Designing a minibinder against 5-formyltetrahydrofolate cyclo-ligase

A phenylalanine just past the end of a beta strand marks this site on the target, 5-formyltetrahydrofolate cyclo-ligase from Bacteroidales. The strand carries a glutamate and a run of isoleucines, and the phenylalanine leads into the C-terminal tail. The binder is a 67-residue protein built from strands.

Target sequence: MDKASIRKQMKAKKASLSAEDKQREADMVLRSIEKMPCFQKAQSVLMYYSLPDELPTHNFVQKWAAEKKVYLPRVVGDELEIAIYGELVTDGKYGIEEPTAASVSPDEIDLVIVPAVALDAKGNRLGRGKGYYDRLLPQCPQAYKIGVALECQLLEELPVDPFDVPLDAVLTASNEIIITPFSQDTKAL

Starting binder sequence: MRVAFEIDIGGVEYAFEMELDEDGRPVKARRRPVDSDEWEEYDVVDVQPQDSSSGGPDLIIYLRRQQ

Every structure and outcome here comes from computation, and nothing is measured in a laboratory.

At the start, binder strand 5 pairs its backbone with the target from Glu176 to Phe182. Binder Arg31 forms a salt bridge with target Glu176, and binder Arg65 hydrogen-bonds to the turn preceding the target strand. Each candidate is made from, and compared with, the best design so far, called the working design. Mutations always refer to the binder.

Candidate 1, p.Ile7Ala/p.Glu13Leu, ranks about level with the starting design and is not kept. On strand 1, the short alanine loses the packing of Ile7 against target Thr180, while position 13 on strand 2 has no lasting contact either way. The binder shifts, bringing its Phe16 to target Thr180 and its Met18 to target Phe182, which may offset the losses.

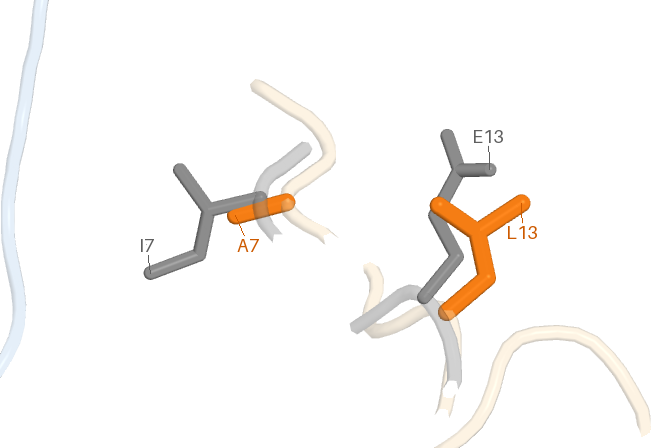
The mutations p.Ile7Ala/p.Glu13Leu are shown with the old binder laid onto the new pose, old side chains gray and new ones orange, with no target residue (otherwise blue) near enough to draw. These views use one predicted model apiece and draw its polar contacts as dashes; the description keeps to bonds found in a majority of the models.

Candidate 2, p.Gln50Arg/p.Tyr62Trp, ranks higher and becomes the working design. On strand 4, Gln50 only grazes target Lys122, whereas the longer arginine hydrogen-bonds to its backbone. On strand 5, tryptophan keeps the tyrosine's packing against target Ala121, Asn175 and Ile177 and adds a hydrogen bond to Asn175. Its broad ring and NH group seem suited to this partly polar patch, though either mutation could supply the gain.

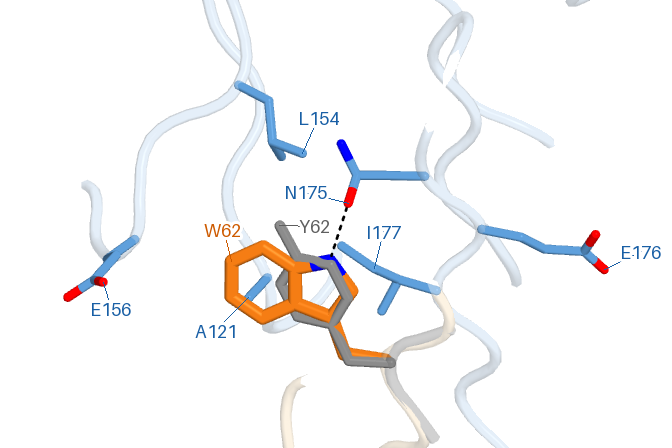
The mutation p.Tyr62Trp is shown with target Ala121, Asn175 and Ile177.

Candidate 3, p.Val45Ala/p.Ile61Arg, ranks far lower and is discarded. The binder can no longer be placed reliably, so its new contacts are unknown. In the working design, Val45 on strand 4 hardly meets the target, but Ile61 pairs with target Ile178 in the middle of strand 5. A long, charged residue replacing a strand-favoring hydrophobic one plausibly disrupts that pairing.

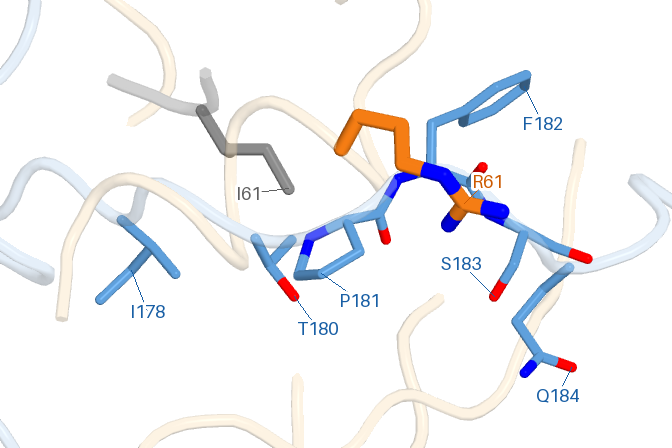
The mutation p.Ile61Arg, laid onto the earlier design's pose, appears with target Ile178, Thr180 and Phe182.

With p.Arg2Tyr/p.Asp58Arg/p.Leu63Lys, candidate 4 ranks much lower and is dropped. Tyr2 preserves the contacts with target Leu189, and Lys63 even adds a salt bridge to target Glu176. However, target Thr180 loses its packing with binder positions 58 and 7 and its hydrogen bond with binder Asp8. A new charge pair apparently cannot make up for the disturbance along strands 1 and 5.

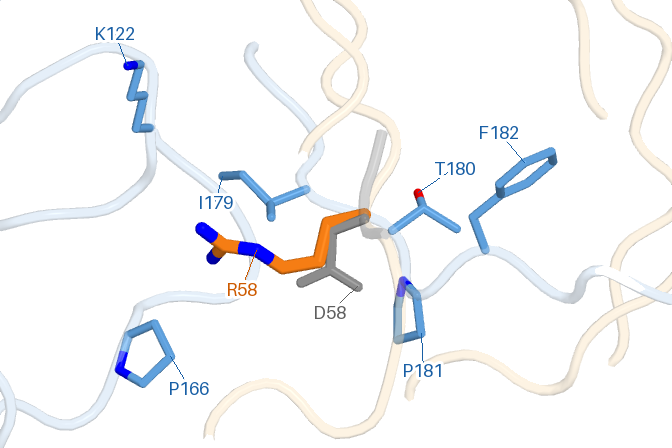
The mutation p.Asp58Arg is shown with target Lys122, Ile179 and Thr180.

Candidate 5, p.Arg50Gln/p.Leu59Pro/p.Arg65Asn, ranks far lower, so the working design stands. No dependable arrangement is predicted, leaving only the old contacts to reason from. Proline lacks the backbone NH that strand pairing uses, so it probably spoils the pairing of position 59 with target Thr180. The other mutations remove the arginines that reach target Lys122 and the target turn.

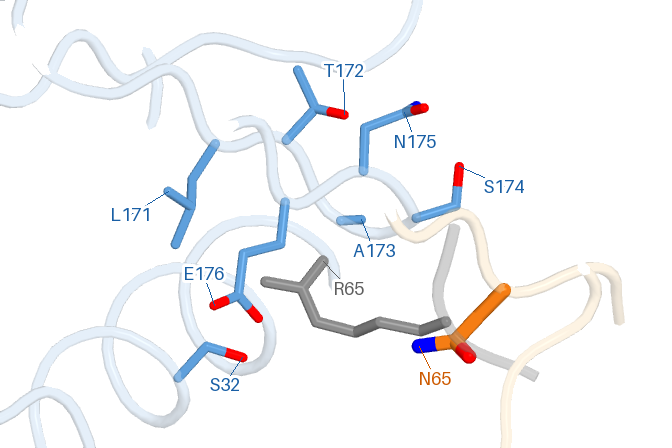
The mutation p.Arg65Asn appears with target Ser32, Thr172, Ala173 and Ser174.

The ranking hardly moves for candidate 6, p.Val3Ile/p.Asp8Pro, and neither mutation is adopted. Both lie on strand 1. Ile3 rests against target Thr186 as valine does, and Pro8 retains the hydrogen bond to target Thr180, since a proline backbone can still accept one.

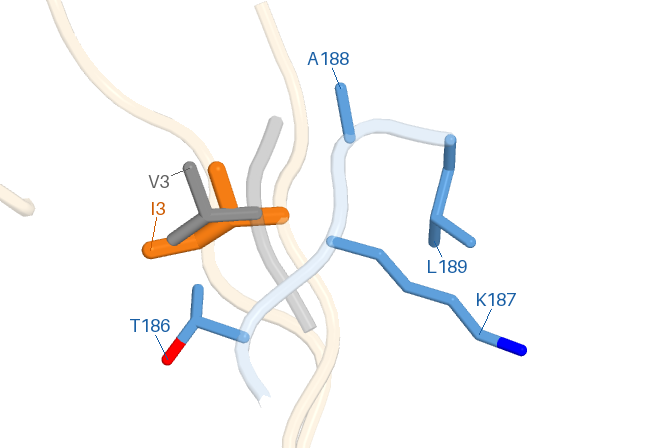
The mutation p.Val3Ile is shown beside target residues Thr186 to Leu189.

Candidate 7, p.Asp8Pro/p.Arg25Lys/p.Pro57Ile, ranks higher, and all three mutations enter the working design. Pro8 now also lies against target Pro181. Ile57 keeps the backbone bond to target Phe182, and loop position 25 still makes no stable contact. Since Pro8 brings no gain in candidate 6, a more strand-friendly residue at 57 may be helping, but the contacts do not settle this.

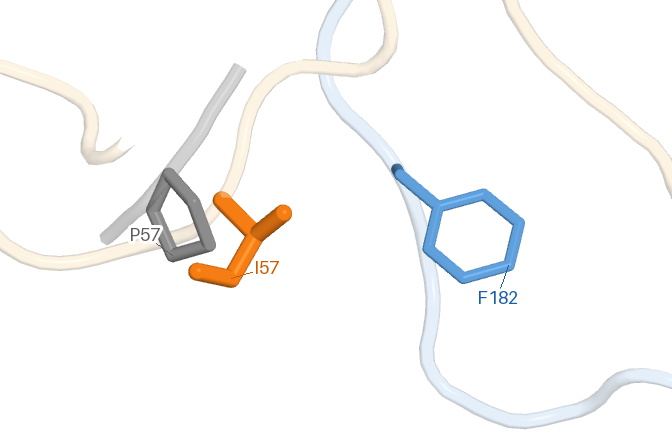
The mutation p.Pro57Ile appears with target Phe182.

Candidate 8, p.Phe5Gln/p.Leu59His/p.Arg65Phe, ranks lower and is set aside. Phe65 keeps the backbone pairing with target Ser174, but its ring cannot replace arginine's hydrogen bonds to target Ser32, Thr172 and Ala173. Gln5 and His59 still touch target Phe182, and Gln5 gains hydrogen bonds to the tail, yet both offer that ring a more polar surface. Either effect could account for the decline.

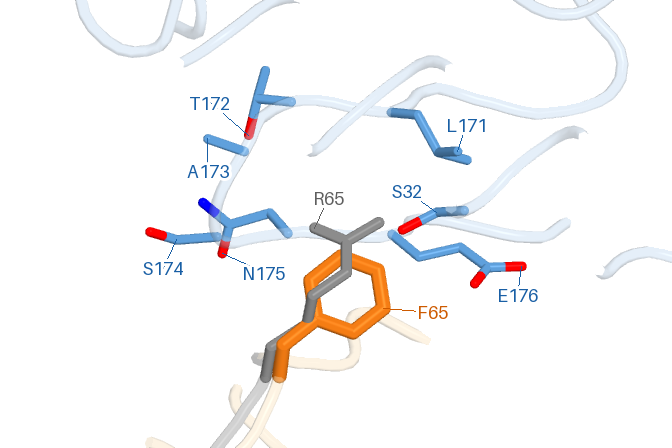
The mutation p.Arg65Phe is shown with target Ser32 and residues Leu171 to Glu176.

For candidate 9, p.Arg31Lys/p.Arg50Lys, the rank is essentially unchanged, and the arginines stay. Lys31 on strand 3 maintains the salt bridge to target Glu176, which binder Tyr42 now also engages. Lys50 maintains the bond to the backbone of target Lys122. Either long, positive side chain seems to serve at these positions.

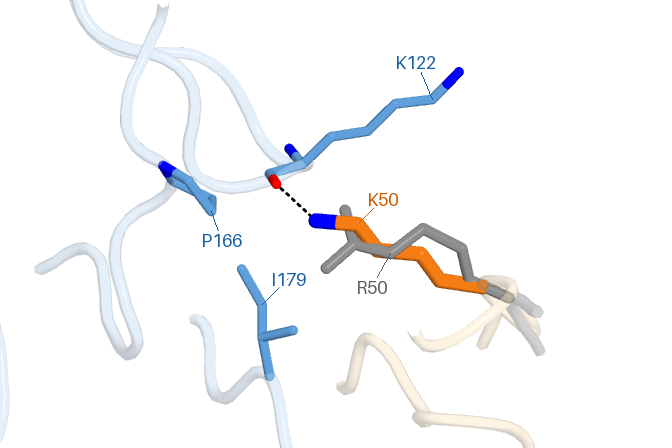
The mutation p.Arg50Lys appears with target Lys122, Pro166 and Ile179.

Candidate 10, p.Arg2Tyr/p.Glu40Asp, roughly ties with the working design and does not replace it. Tyr2 loses the backbone pairing and most of the contact with target Leu189, while Asp40 on strand 4 turns a marginal contact with target Lys35 into a salt bridge. These changes may cancel, or both may matter little.

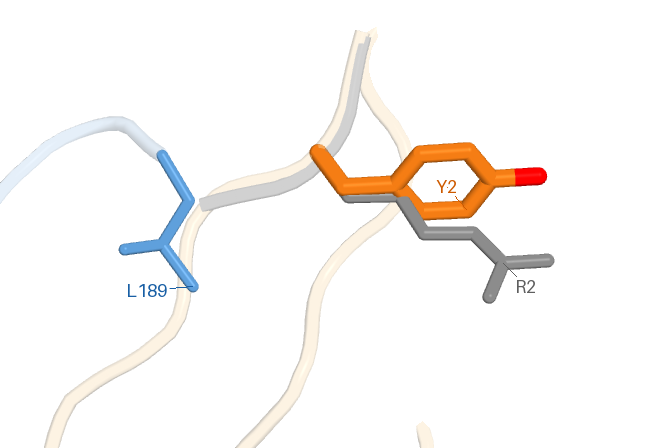
The mutation p.Arg2Tyr is shown with target Leu189.

Candidate 11, p.Val3Leu/p.Arg31Lys, ranks about the same and is not carried forward. Position 3 moves its packing from target Thr186 to Ala188, and Lys31 again pairs with target Glu176. The tail seems to accept several aliphatic shapes at position 3.

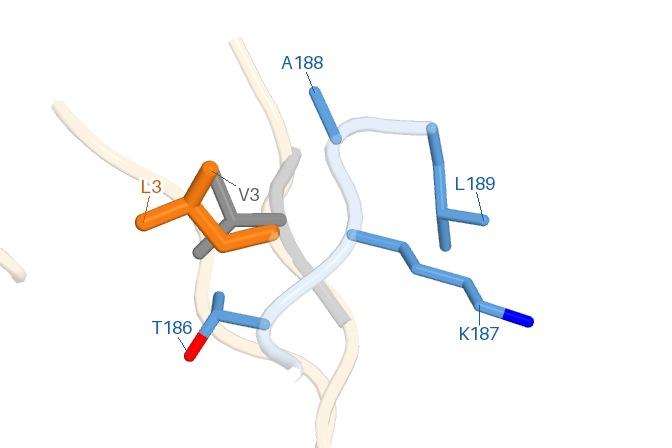
The mutation p.Val3Leu appears beside target residues Thr186 to Leu189.

With p.Ala4Val/p.Tyr42His/p.Leu63Phe, candidate 12 ranks lower and is rejected. Ala4 pairs with the backbone of target Lys187 and sits against Leu189. Valine does neither, and binder Arg2 and Val3 lose their tail contacts too, suggesting little room for a branched side chain at 4. His42 on strand 4 remains marginal, while Phe63 adds packing against target Glu176 and Ile178.

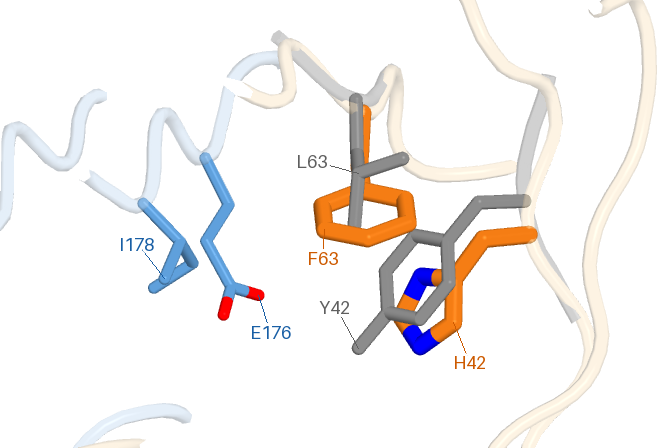
The mutations p.Tyr42His/p.Leu63Phe are shown with target Glu176 and Ile178.

Candidate 13, p.Phe5Tyr/p.Ile57Val/p.Leu63Phe, comes out about even, leaving the working design in place. Tyr5 keeps the packing against target Phe182 and Thr186, and Val57 keeps its backbone bond. Phe63 makes the same added contacts as in candidate 12, which points toward the other mutations as the cause of that earlier decline.

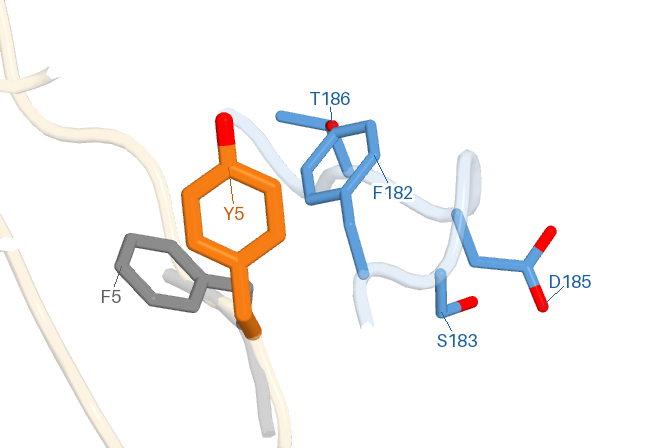
The mutation p.Phe5Tyr appears with target Phe182, Ser183, Asp185 and Thr186.

Candidate 14, p.Asp58Asn/p.Leu63Tyr, ranks lower and is not kept. Asn58 adds packing against target Ile179, and Tyr63 against target Glu176 and Ile178, so the contacts do not explain the result. Losing the charge at 58 or placing a hydroxyl near a hydrophobic surface might carry a cost.

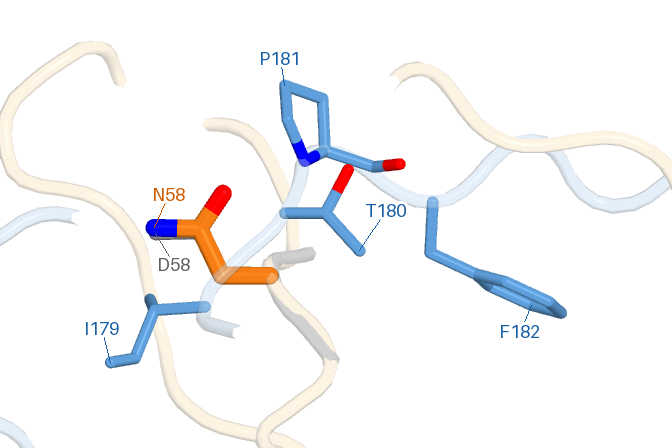
The mutation p.Asp58Asn is shown with target residues Ile179 to Phe182.

The mutations p.Ile7Tyr/p.Arg31Asp place candidate 15 lower, and both are dropped. Asp31 loses the salt bridge and carries the same charge as target Glu176. Because lysine is tolerated here, positive charge is probably what counts. Tyr7 may contribute too, as it retains isoleucine's contact with target Thr180 but loses Phe182.

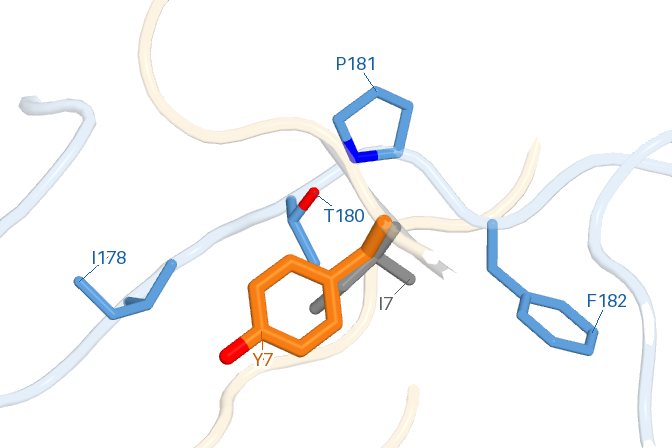
The mutation p.Ile7Tyr appears with target Ile178, Thr180, Pro181 and Phe182.

Candidate 16, p.Phe5Tyr/p.Arg64Asn, ranks lower and is passed over. Asn64 on strand 5 keeps the hydrogen bond to target Asn175 and adds one to the backbone of Ser174, while binder positions 3 and 5 lose target Thr186. Tyr5 is tolerated in candidate 13, so suspicion falls on Asn64 or the combination, although the contacts at 64 show no defect.

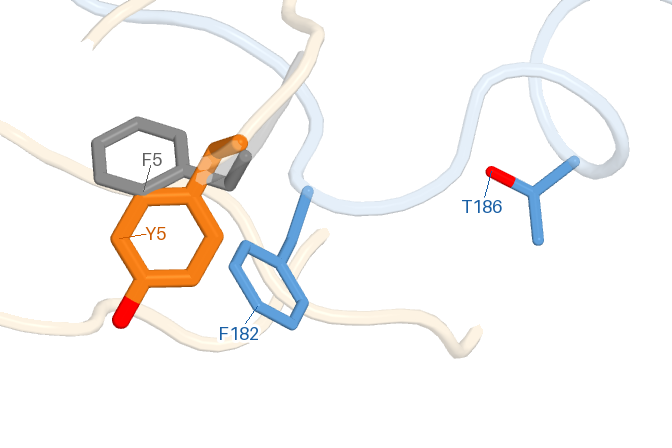
The mutation p.Phe5Tyr is shown with target Phe182 and Thr186.

Candidate 17, p.Phe5Tyr/p.Ile9Thr/p.Asp58Glu, ranks far lower and is discarded. Each mutated residue changes target partners: position 5 moves from Phe182 and Thr186 to Leu189, position 9 from Ile178 to Tyr144, and position 58 from Thr180 to Ile179. Binder Arg2 and Val3 also lose the tail. A more polar residue at 9 or a longer one at 58 may unsettle how strand 1 sits.

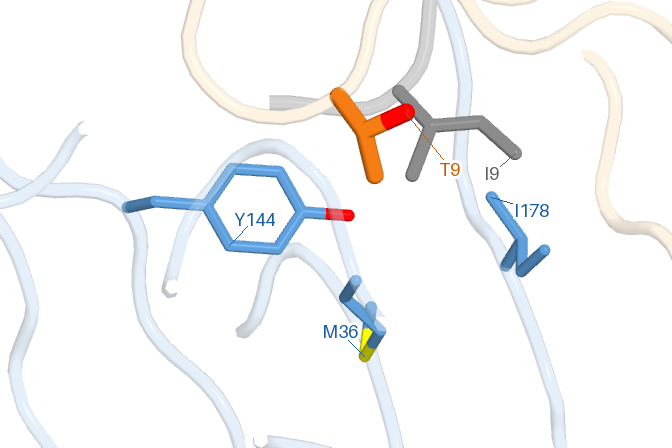
The mutation p.Ile9Thr appears with target Met36, Tyr144 and Ile178.

The best design overall is candidate 7, which carries p.Asp8Pro/p.Arg25Lys/p.Gln50Arg/p.Pro57Ile/p.Tyr62Trp. It ranks higher than the start, and its interface is predicted with confidence.

Final binder sequence: MRVAFEIPIGGVEYAFEMELDEDGKPVKARRRPVDSDEWEEYDVVDVQPRDSSSGGIDLIIWLRRQQ

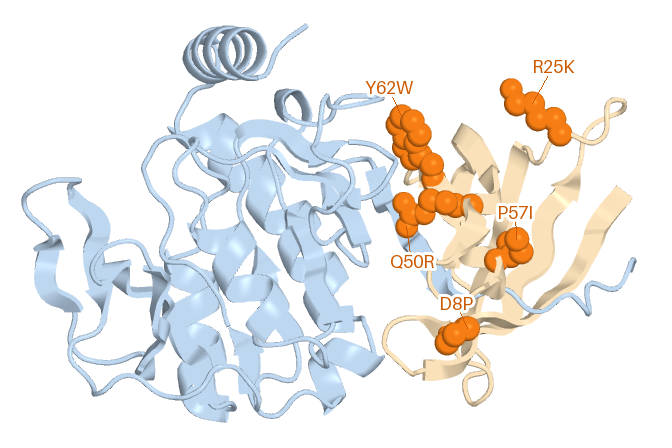
The whole final complex is shown with the target pale blue, the binder pale orange and the side chains that differ from the start as orange spheres.

Against this target, the predictions favor a binder strand whose positions 57, 59, 61 and 63 pair with the backbone of target Phe182, Thr180, Ile178 and Glu176. Hydrophobic side chains suit these binder positions, alongside tryptophan at 62, aspartate at 58 and arginine at 64. The predictions also favor arginine at 65 for the target turn, and arginine or lysine at 31 and 50 for target Glu176 and the Lys122 backbone. On binder strand 1, they favor a small residue at 4, an aromatic one at 5 and isoleucine at 7 and 9.

Because every candidate combines mutations, each preference remains an inference. On that evidence, the predictions argue against proline at 59, positive charge at 58, 61 or 63, an acid at 31, polar side chains around target Phe182, and changes that pull strand 1 away from the target's tail.